Mutating a minibinder against an ATP-binding cassette protein

The target is an ATP-binding cassette domain-containing protein from Actinomycetota, possibly a single domain of a larger chain.

Target sequence: MTVAEDAIEFIDVHKAFGRNKILRGLNLSIPEDRISMILGPSGTGKSVCIKHMVGLLYPDDGDVLVHGRSVPNMPDDELFEMRKKFGVLFQDGALFGSMDLYDNVAFPLRQHTDKGEEEIEEIVMRRLREVGLEGSREKAPNELSGGMRKRAGFARALVLDPDIVLFDEPDSGLDPVRTALLCELIQEVHAENGGAYVVITHDIMSAKRVAEYIAVLWKGQIVESGPADELFDSENHFVRQFLAGASQGPLGME

Starting binder, 89 residues: MKLILKLNKKQKKKFKKLLEQMLVNLFYDKEAFKVFAKVYSPLEYNPDSDEVVVDFSEEDYEIFMESYKEFIEEFPDFDIEDILKIIEE

Backbone model:
Amino acid sequence: MTVAEDAIEFIDVHKAFGRNKILRGLNLSIPEDRISMILGPSGTGKSVCIKHMVGLLYPDDGDVLVHGRSVPNMPDDELFEMRKKFGVLFQDGALFGSMDLYDNVAFPLRQHTDKGEEEIEEIVMRRLREVGLEGSREKAPNELSGGMRKRAGFARALVLDPDIVLFDEPDSGLDPVRTALLCELIQEVHAENGGAYVVITHDIMSAKRVAEYIAVLWKGQIVESGPADELFDSENHFVRQFLAGASQGPLGME
Amino acid sequence: MKLILKLNKKQKKKFKKLLEQMLVNLFYDKEAFKVFAKVYSPLEYNPDSDEVVVDFSEEDYEIFMESYKEFIEEFPDFDIEDILKIIEE
């Protein structure tokens, strides 16, 4: 066995912004081929983890590995090739207002591959079908609901066939019904495509629905991480109370 | 050269969100992603300062402005040129 089973690994990572210490010796392993969720209170700590994974921020100390390669030590060309293995969905989908849905989803293929338009259409329409937007291909982003824009962003994140998909609070701004539908979609797409999915959220109900692996982030550290069923039955009182209480809103566990 | 951004707290929050949207769309663009990351990172460090200073080469500036022009029509709520001041060293 020569390759780590982890898609992403944080090794004693420290990160501060001025006097504000956000990561305080964080250790985290994200397994391959699983839906993993990073849970914690609202704030920059969860999103800061995603930014380290893609090389947007670098640790002050410690290391971040993607498929066994140190992100902070990658040359620019290697870092660029690493990013091609990622799909990223930010909260709002980041769609171009001047393009219809089809053109938005096609954009990475047109910009970063040599594929012809017939092949691009096959890929784009498959991705739109997967997220339930095939019939909306000609709609502009302002004709899409917030939930549809998130699904469109998801389709775009998938078009380059990433190994790792990152979701930064994908449920933000959604009511419980739309959140449940998004969770079902994430599971369905993951079942079809595989890969490591990393979901940053504060919503425990989302974790109960989709997480195969959970990491609980608190005060710049991972308190506990592991298979989701083990986390919901954790012997750690803080983790158990956090996972039981956060489904009803933020809960400080004294 | 130095790029100086004069932004109050509300403008910083709005500009940071704009840059996040641009970074998603530039994620696979080797040079532009790096240039926009240079602008984005300092916004995390000084949320209360009215001034953010970024070290840019002439090439960084050209890449930034070319990409900015391409994307600004997509995200029209903010006109960065009104607040930029470039000081050469």
């Amino acid at each position: 066995m020569t390759v780590a089973e982890d898609a992403i690994e944080f090794i004693d990572v420290h990160k501060a912004f001025g006097r504000n210490k956000i990561l305080r010796g964080l250790n985290l392993s994200i397994p391959e081929d699983r839906i993993s969720m990073i849970l914690g209170p609202s704030g920059t700590g969860k999103s800061v983890c995603i930014k380290h994974m893609v090389g947007l921020l670098y640790p002050d100390d410690g290391d971040v590995l993607v498929h066994g390669r140190s992100v902070p030590n990658m040359p620019d060309d290697e870092l660029f090739e690493m990013r091609k293995k990622f799909g990223v969905l930010f909260q709002d989908g980041a769609l171009f207002g001047s393009m219809d849905l089809y053109d938005n989803v096609a954009f990475p293929l047109r910009q970063h591959t040599d594929k012809g338009e017939e092949e691009i259409e096959e890929i784009v329409m498959r991705r739109l079908r997967e997220v339930g937007l095939e019939g909306s291909r000609e709609k502009a982003p302002n004709e899409l609901s917030g939930g549809m824009r998130k699904r469109a962003g998801f389709a775009r994140a998938l078009v380059l066939d990433p190994d790792i998909v990152l979701f930064d609070e994908p449920d933000s701004g959604l009511d419980p019904v739309r959140t449940a539908l998004l969770c079902e979609l994430i599971q369905e797409v993951h079942a079809e495509n595989g890969g490591a999915y990393v979901v940053i959220t504060h919503d425990i109900m989302s974790a109960k629905r989709v997480a195969e692996y959970i990491a609980v982030l608190w005060k710049g550290q991972i308190v506990e991480s592991g298979p989701a069923d083990e986390l919901f039955d954790s012997e750690n009182h803080f983790v158990r109370q956090f996972l039981a209480g956060a489904s009803q809103g933020p809960l400080g566990m004294e | 050269m130095k790029l100086i951004l004069k932004l109050n707290k509300k403008q910083k929050k709005k500009f940071k969100k704009l840059l996040e949207q641009m970074l998603v769309n530039l994620f696979y663009d080797k040079e532009a992603f790096k240039v926009f990351a240079k602008v984005y990172s300092p916004l995390e460090y000084n949320p209360d300062s009215d001034e953010v200073v970024v070290d840019f080469s002439e090439e960084d500036y050209e890449i930034f402005m070319e990409s900015y022009k391409e994307f600004i029509e997509e995200f029209p709520d903010f006109d960065i040129e009104d607040i930029l001041k470039i000081i050469e060293e």

The site on the target combines nonpolar residues, including Phe17, Leu56, Phe90 and Phe96, with charged ones, including Lys51, Asp76, Arg83 and Arg156. All structures and outcomes here are computed, and none comes from an experiment. Every mutation is made in the binder, and each round is compared with the current lead, initially the starting design.

1. Binder Phe27, in the loop after helix 1, rests against target Val54, Arg83, Phe86 and Val88. Might F27L be expected to bind more poorly? Prediction: No, it should bind better, and it becomes the current lead. Leucine gives up Val54 but keeps the other contacts, including a backbone hydrogen bond to target Arg83. A smaller nonpolar side chain may fit this spot more comfortably.

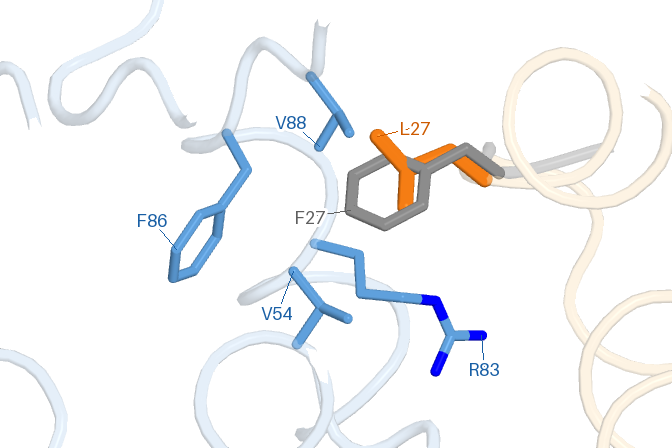
F27L beside target Val54, Arg83, Phe86 and Val88, with the old side chain gray, the new one orange and target residues blue. These views use one predicted model apiece and draw its polar contacts as dashes; a bond that most other predictions lack is treated as absent in the text.

2. On binder helix 2, Ala37 grazes target Leu56, while Ser41 grazes target Phe17, Leu56 and Leu57. What binding outcome should we expect from A37Y/S41F? Prediction: Likely impaired, so the lead stays. Tyr37 meets target Leu56 and hydrogen-bonds to its backbone, but Phe41 finds no steady partner. Binder Val24, Leu27 and Tyr40 lose contacts, suggesting that the added bulk disturbs the fit.

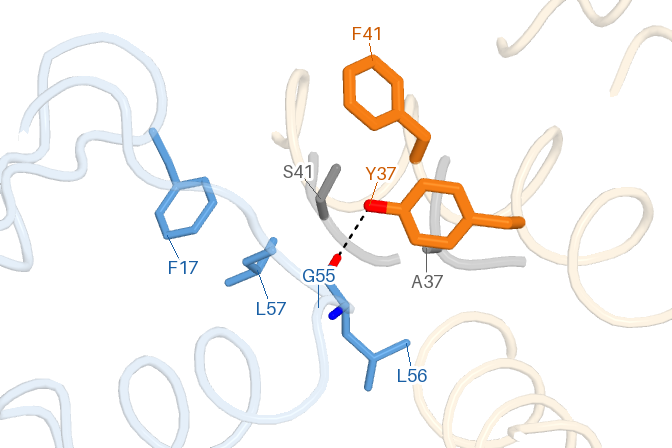
A37Y/S41F with target Phe17, Gly55, Leu56 and Leu57.

3. Also on helix 2, binder Glu31 has no steady target contact, while Glu44 lies against target Phe17 and forms a salt bridge with target Lys51. Would you call E31D/E44M a gain or a loss? Prediction: Seemingly a gain, and both mutations are carried forward. Asp31 remains out of contact, and Met44 keeps Phe17 without the salt bridge. Methionine may suit that aromatic neighbor better, though neither mutation is tested alone.

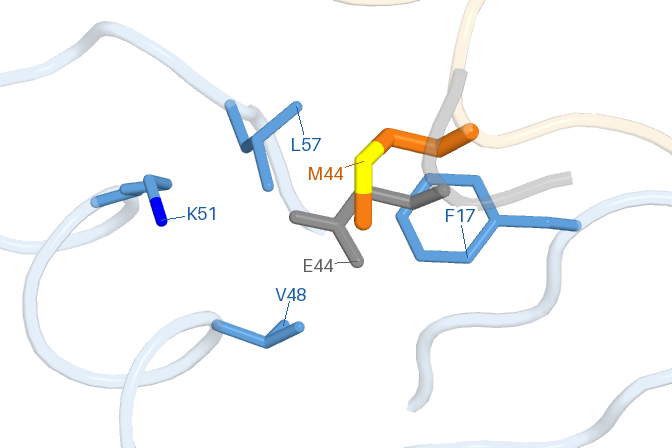
E44M with target Phe17, Val48, Lys51 and Leu57.

4. Binder Asn25, on helix 1, touches target Phe96 and hydrogen-bonds to target Arg156 and the Ala94 backbone. Is N25G beneficial, detrimental or neutral? Prediction: Detrimental, and it is dropped. Glycine only brushes target Phe96 and Phe107, and binder Tyr40 loses its hydrogen bond to target Lys51. Glycine's flexibility may loosen the helix and unsettle contacts farther away.

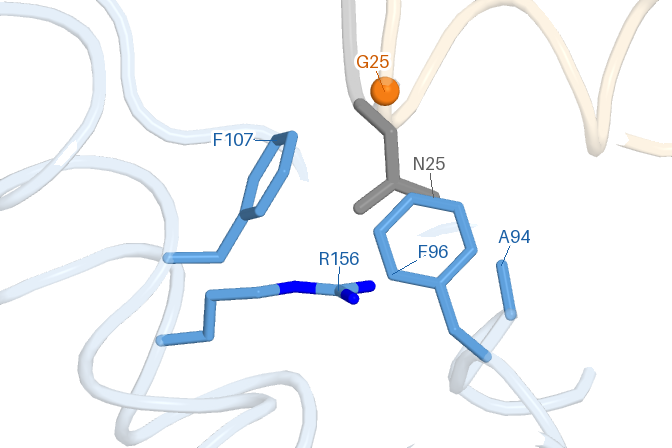
N25G with target Ala94, Phe96, Phe107 and Arg156.

5. On helix 2, binder Lys30 touches target Asp76 and Phe80 and pairs with Asp77, while binder Lys34 pairs with Asp76. Suppose K30G/K34R were present: would binding be poorer? Prediction: Yes, poorer, so the lead stands. Arg34 keeps the salt bridge, but Gly30 merely skims Phe80, and binder Leu27 loses its backbone hydrogen bond to target Arg83. The blame cannot be assigned to either mutation alone.

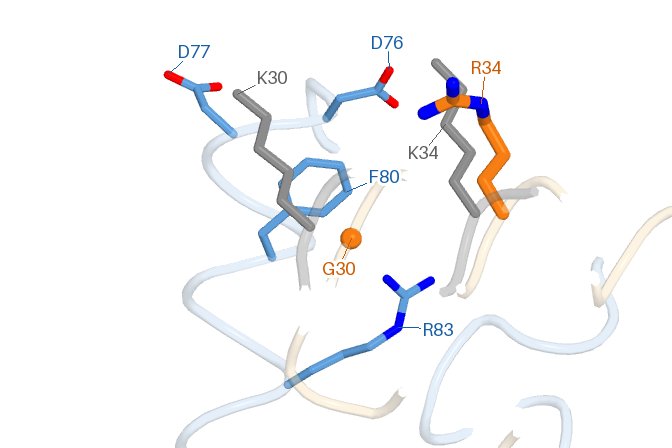
K30G/K34R with target Asp76, Asp77, Phe80 and Arg83.

6. Binder Phe33, on helix 2, sits against target Leu56 and Arg83. Might F33Q be expected to weaken binding? Prediction: Yes, far poorer binding is expected, and the lead is unchanged. The binder can no longer be placed reliably on the target, so there are no new contacts to read. Polar glutamine probably cannot replace the ring's broad nonpolar surface.

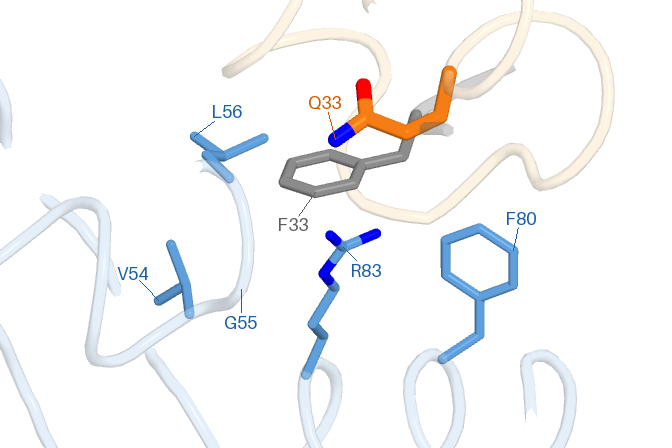
F33Q with target Val54, Gly55, Leu56, Phe80 and Arg83.

7. The lead still has Phe33 against target Leu56 and Arg83. How should F33Y compare with it in binding? Prediction: Likely impaired, so phenylalanine stays. Tyrosine keeps both neighbors, reaches target Phe80 and hydrogen-bonds to Arg83, yet binder Leu27, Lys30 and Tyr40 lose contacts. Accommodating the hydroxyl may cost more than its new bond returns.

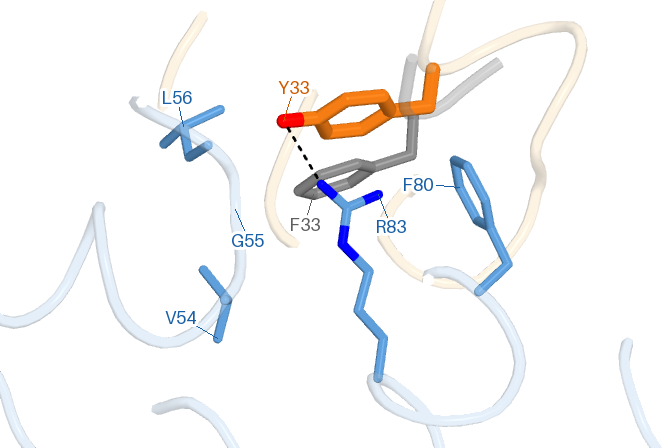
F33Y with target Val54, Gly55, Leu56, Phe80 and Arg83.

8. Binder Tyr40, on helix 2, touches target Lys51, Leu56 and Leu57 and hydrogen-bonds to Lys51. Is Y40I, in your view, a gain or a loss? Prediction: Seemingly a loss, and it is set aside. Isoleucine still touches Lys51 and Leu56 but loses Leu57 and the hydrogen bond, and binder Glu20 loses its salt bridge to Lys51. Tyrosine's reach and polar tip probably suit this mixed surface.

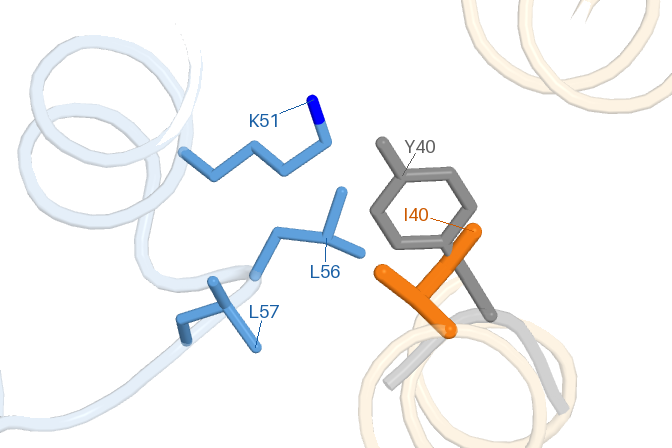
Y40I with target Lys51, Leu56 and Leu57.

9. Binder Phe33 meets target Leu56 and Arg83, while binder Tyr45, at the far end of helix 2, meets target Phe17. Which label fits F33E/Y45I: beneficial, detrimental or neutral? Prediction: Detrimental, so neither is kept. Glu33 forms a salt bridge with Arg83 but leaves Leu56, Ile45 has no steady contact, and the binder shifts position. Charge pairing apparently cannot make up for the lost aromatic contacts, though the mutations' separate effects are unknown.

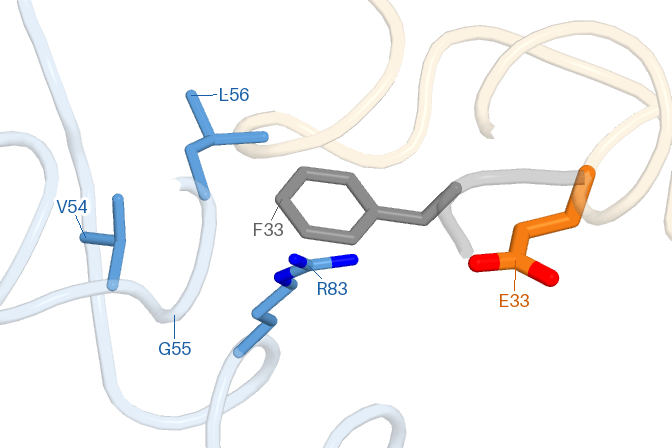
F33E with target Val54, Gly55, Leu56 and Arg83.

10. Binder Gln21, on helix 1, touches target Ala94. On binder helix 2, Lys30 contacts target Asp76, Asp77 and Phe80, and Ser41 grazes target Leu57. Suppose we introduce Q21I/K30G/S41R: would binding suffer? Prediction: No, it should improve, and this variant becomes the current lead. Ile21 and Gly30 make only glancing contact. Arg41 lies against target Tyr58 and hydrogen-bonds to the target backbone at Gly55 and Leu56, despite the like charge of target Arg83 nearby. Those bonds could explain the gain, but no variant isolates S41R.

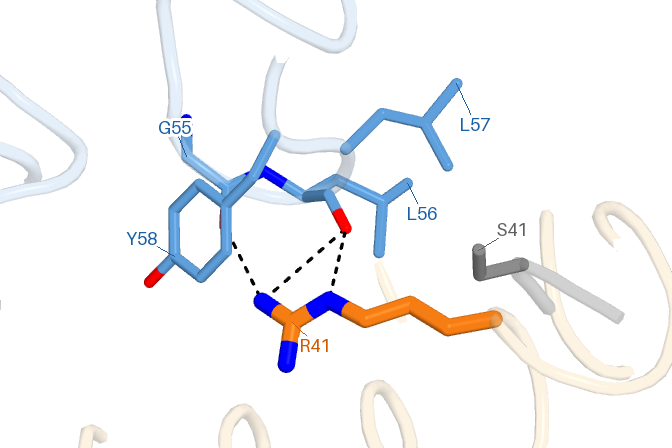
S41R with target Gly55, Leu56, Leu57 and Tyr58.

11. Binder Tyr45 now touches target Lys15, Phe17 and Leu57 and hydrogen-bonds to the target backbone at Gly18 and Tyr58. Might Y45D be expected to bind more poorly? Prediction: No, binding should be similar, and the lead stays. Aspartate keeps the backbone bond to Gly18 and forms a salt bridge with Lys15, which may offset the missing ring.

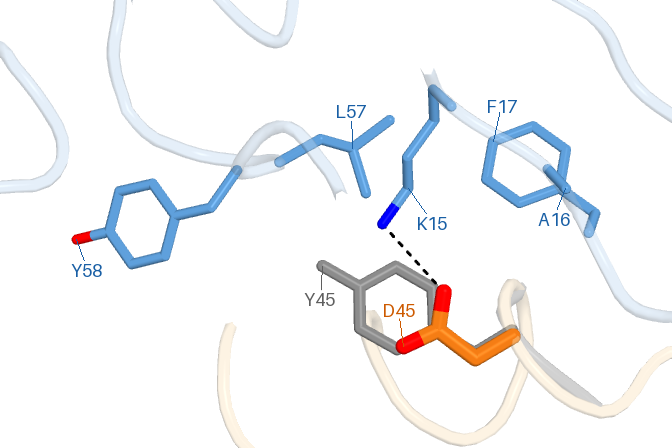
Y45D with target Lys15, Ala16, Phe17, Leu57 and Tyr58.

12. Binder Asn25 still touches target Phe96 and hydrogen-bonds to target Ala94 and Arg156. What binding outcome do you expect for N25A? Prediction: Likely comparable to the lead, which is retained. Alanine loses those bonds and only brushes target Phe96, Phe107 and His112. The bonds thus look dispensable here, and glycine's penalty on the earlier lead may reflect its poorer support for a helix.

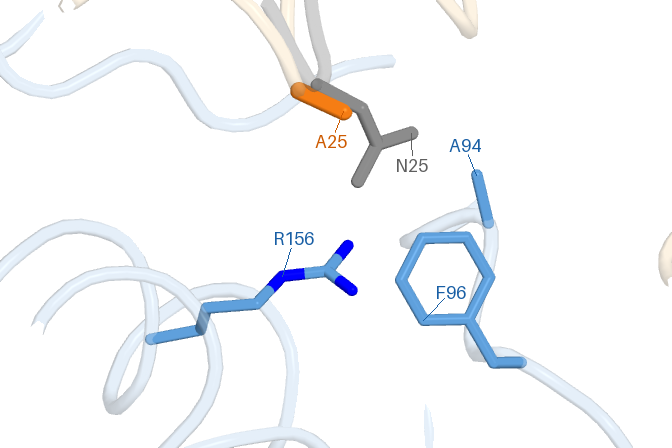
N25A with target Ala94, Phe96 and Arg156.

13. Binder Tyr28, in the loop after helix 1, contacts target Arg83, Lys84, Pro108, His112 and Leu160 and hydrogen-bonds to the target's Phe86 backbone. Binder Ala37 grazes target Leu56. Would you judge Y28A/A37E a gain or a loss? Prediction: Seemingly a large loss, and the pair is discarded. Ala28 keeps only Lys84 and His112, while Glu37 pairs with Arg83. Emptying the tyrosine's niche is the likelier cause, although the glutamate may contribute.

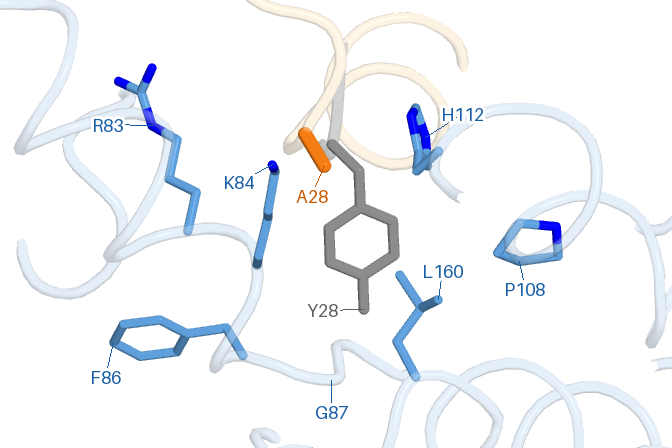
Y28A with target Arg83, Lys84, Phe86, Gly87, Pro108, His112 and Leu160.

14. Neither binder Leu7, in a loop, nor binder Ser67, on helix 3, touches the target steadily. Is L7T/S67N beneficial, detrimental or neutral? Prediction: Neutral, leaving the lead in place. The replacements also stay out of contact, which presumably explains why little changes.

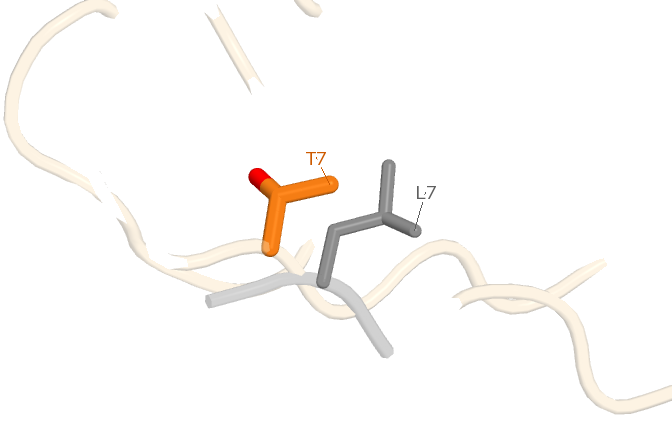
L7T, with no target residue close enough to be drawn.

15. Binder Asn25 hydrogen-bonds to target Ala94 and Arg156. Binder Glu74, on helix 3, touches target Phe96 and hydrogen-bonds to target Gly97 and Ser98. Suppose N25A/E74L were present: would this be a poorer binder? Prediction: Yes, a poorer one, so the lead holds. Both new residues touch Phe96, and Leu74 reaches target Phe107, but of Glu74's hydrogen bonds only a backbone link to Ser98 remains. Binder Phe71 also leaves Phe96. Since N25A alone is neutral, suspicion falls on E74L, whose side chain cannot hydrogen-bond to this target loop.

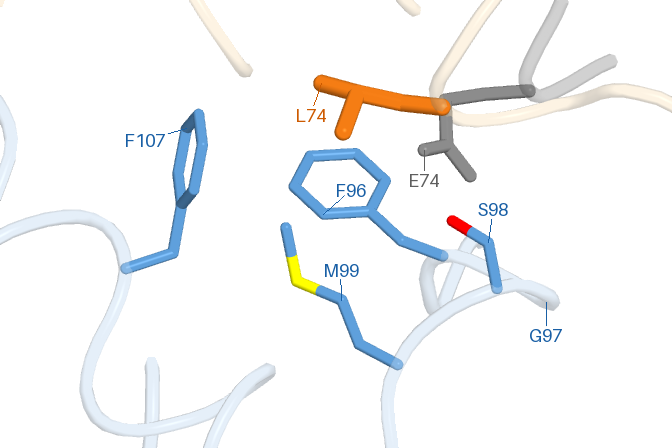
E74L with target Phe96, Gly97, Ser98, Met99 and Phe107.

The best design overall comes from round 10 and carries Q21I/F27L/K30G/E31D/S41R/E44M. It is predicted to bind far better than the starting design, with a confidently modelled interface.

Final sequence: MKLILKLNKKQKKKFKKLLEIMLVNLLYDGDAFKVFAKVYRPLMYNPDSDEVVVDFSEEDYEIFMESYKEFIEEFPDFDIEDILKIIEE

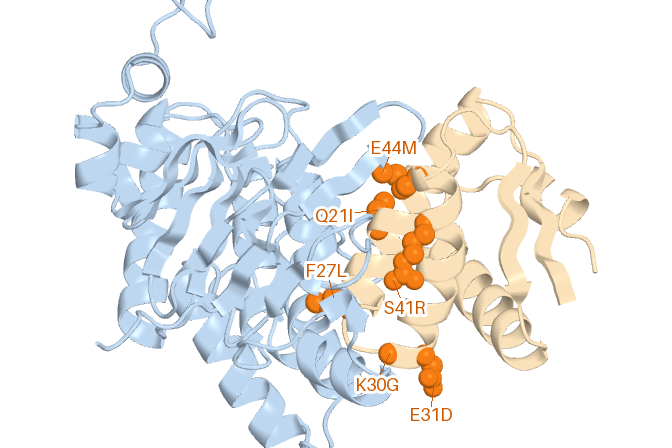
The final complex, with the target pale blue, the binder pale orange and side chains that differ from the start shown as orange spheres.

So what does this target want? The predictions favor a binder with phenylalanine at 33 against target Leu56 and Arg83, leucine at 27 beside target Val54 and Phe86, and tyrosine at 40 bonded to target Lys51. With less certainty, because these positions change only alongside others, they favor tyrosine at 28 in the niche by target His112, arginine at 41 reaching the target backbone, methionine at 44 against target Phe17, and glutamate at 74 by target Ser98. Binder position 25 tolerates alanine, and 45 tolerates aspartate. The predictions argue against glycine at 25, polar groups at 33, aromatic bulk at 37 and 41 together, and giving up the rings at 28 or 40.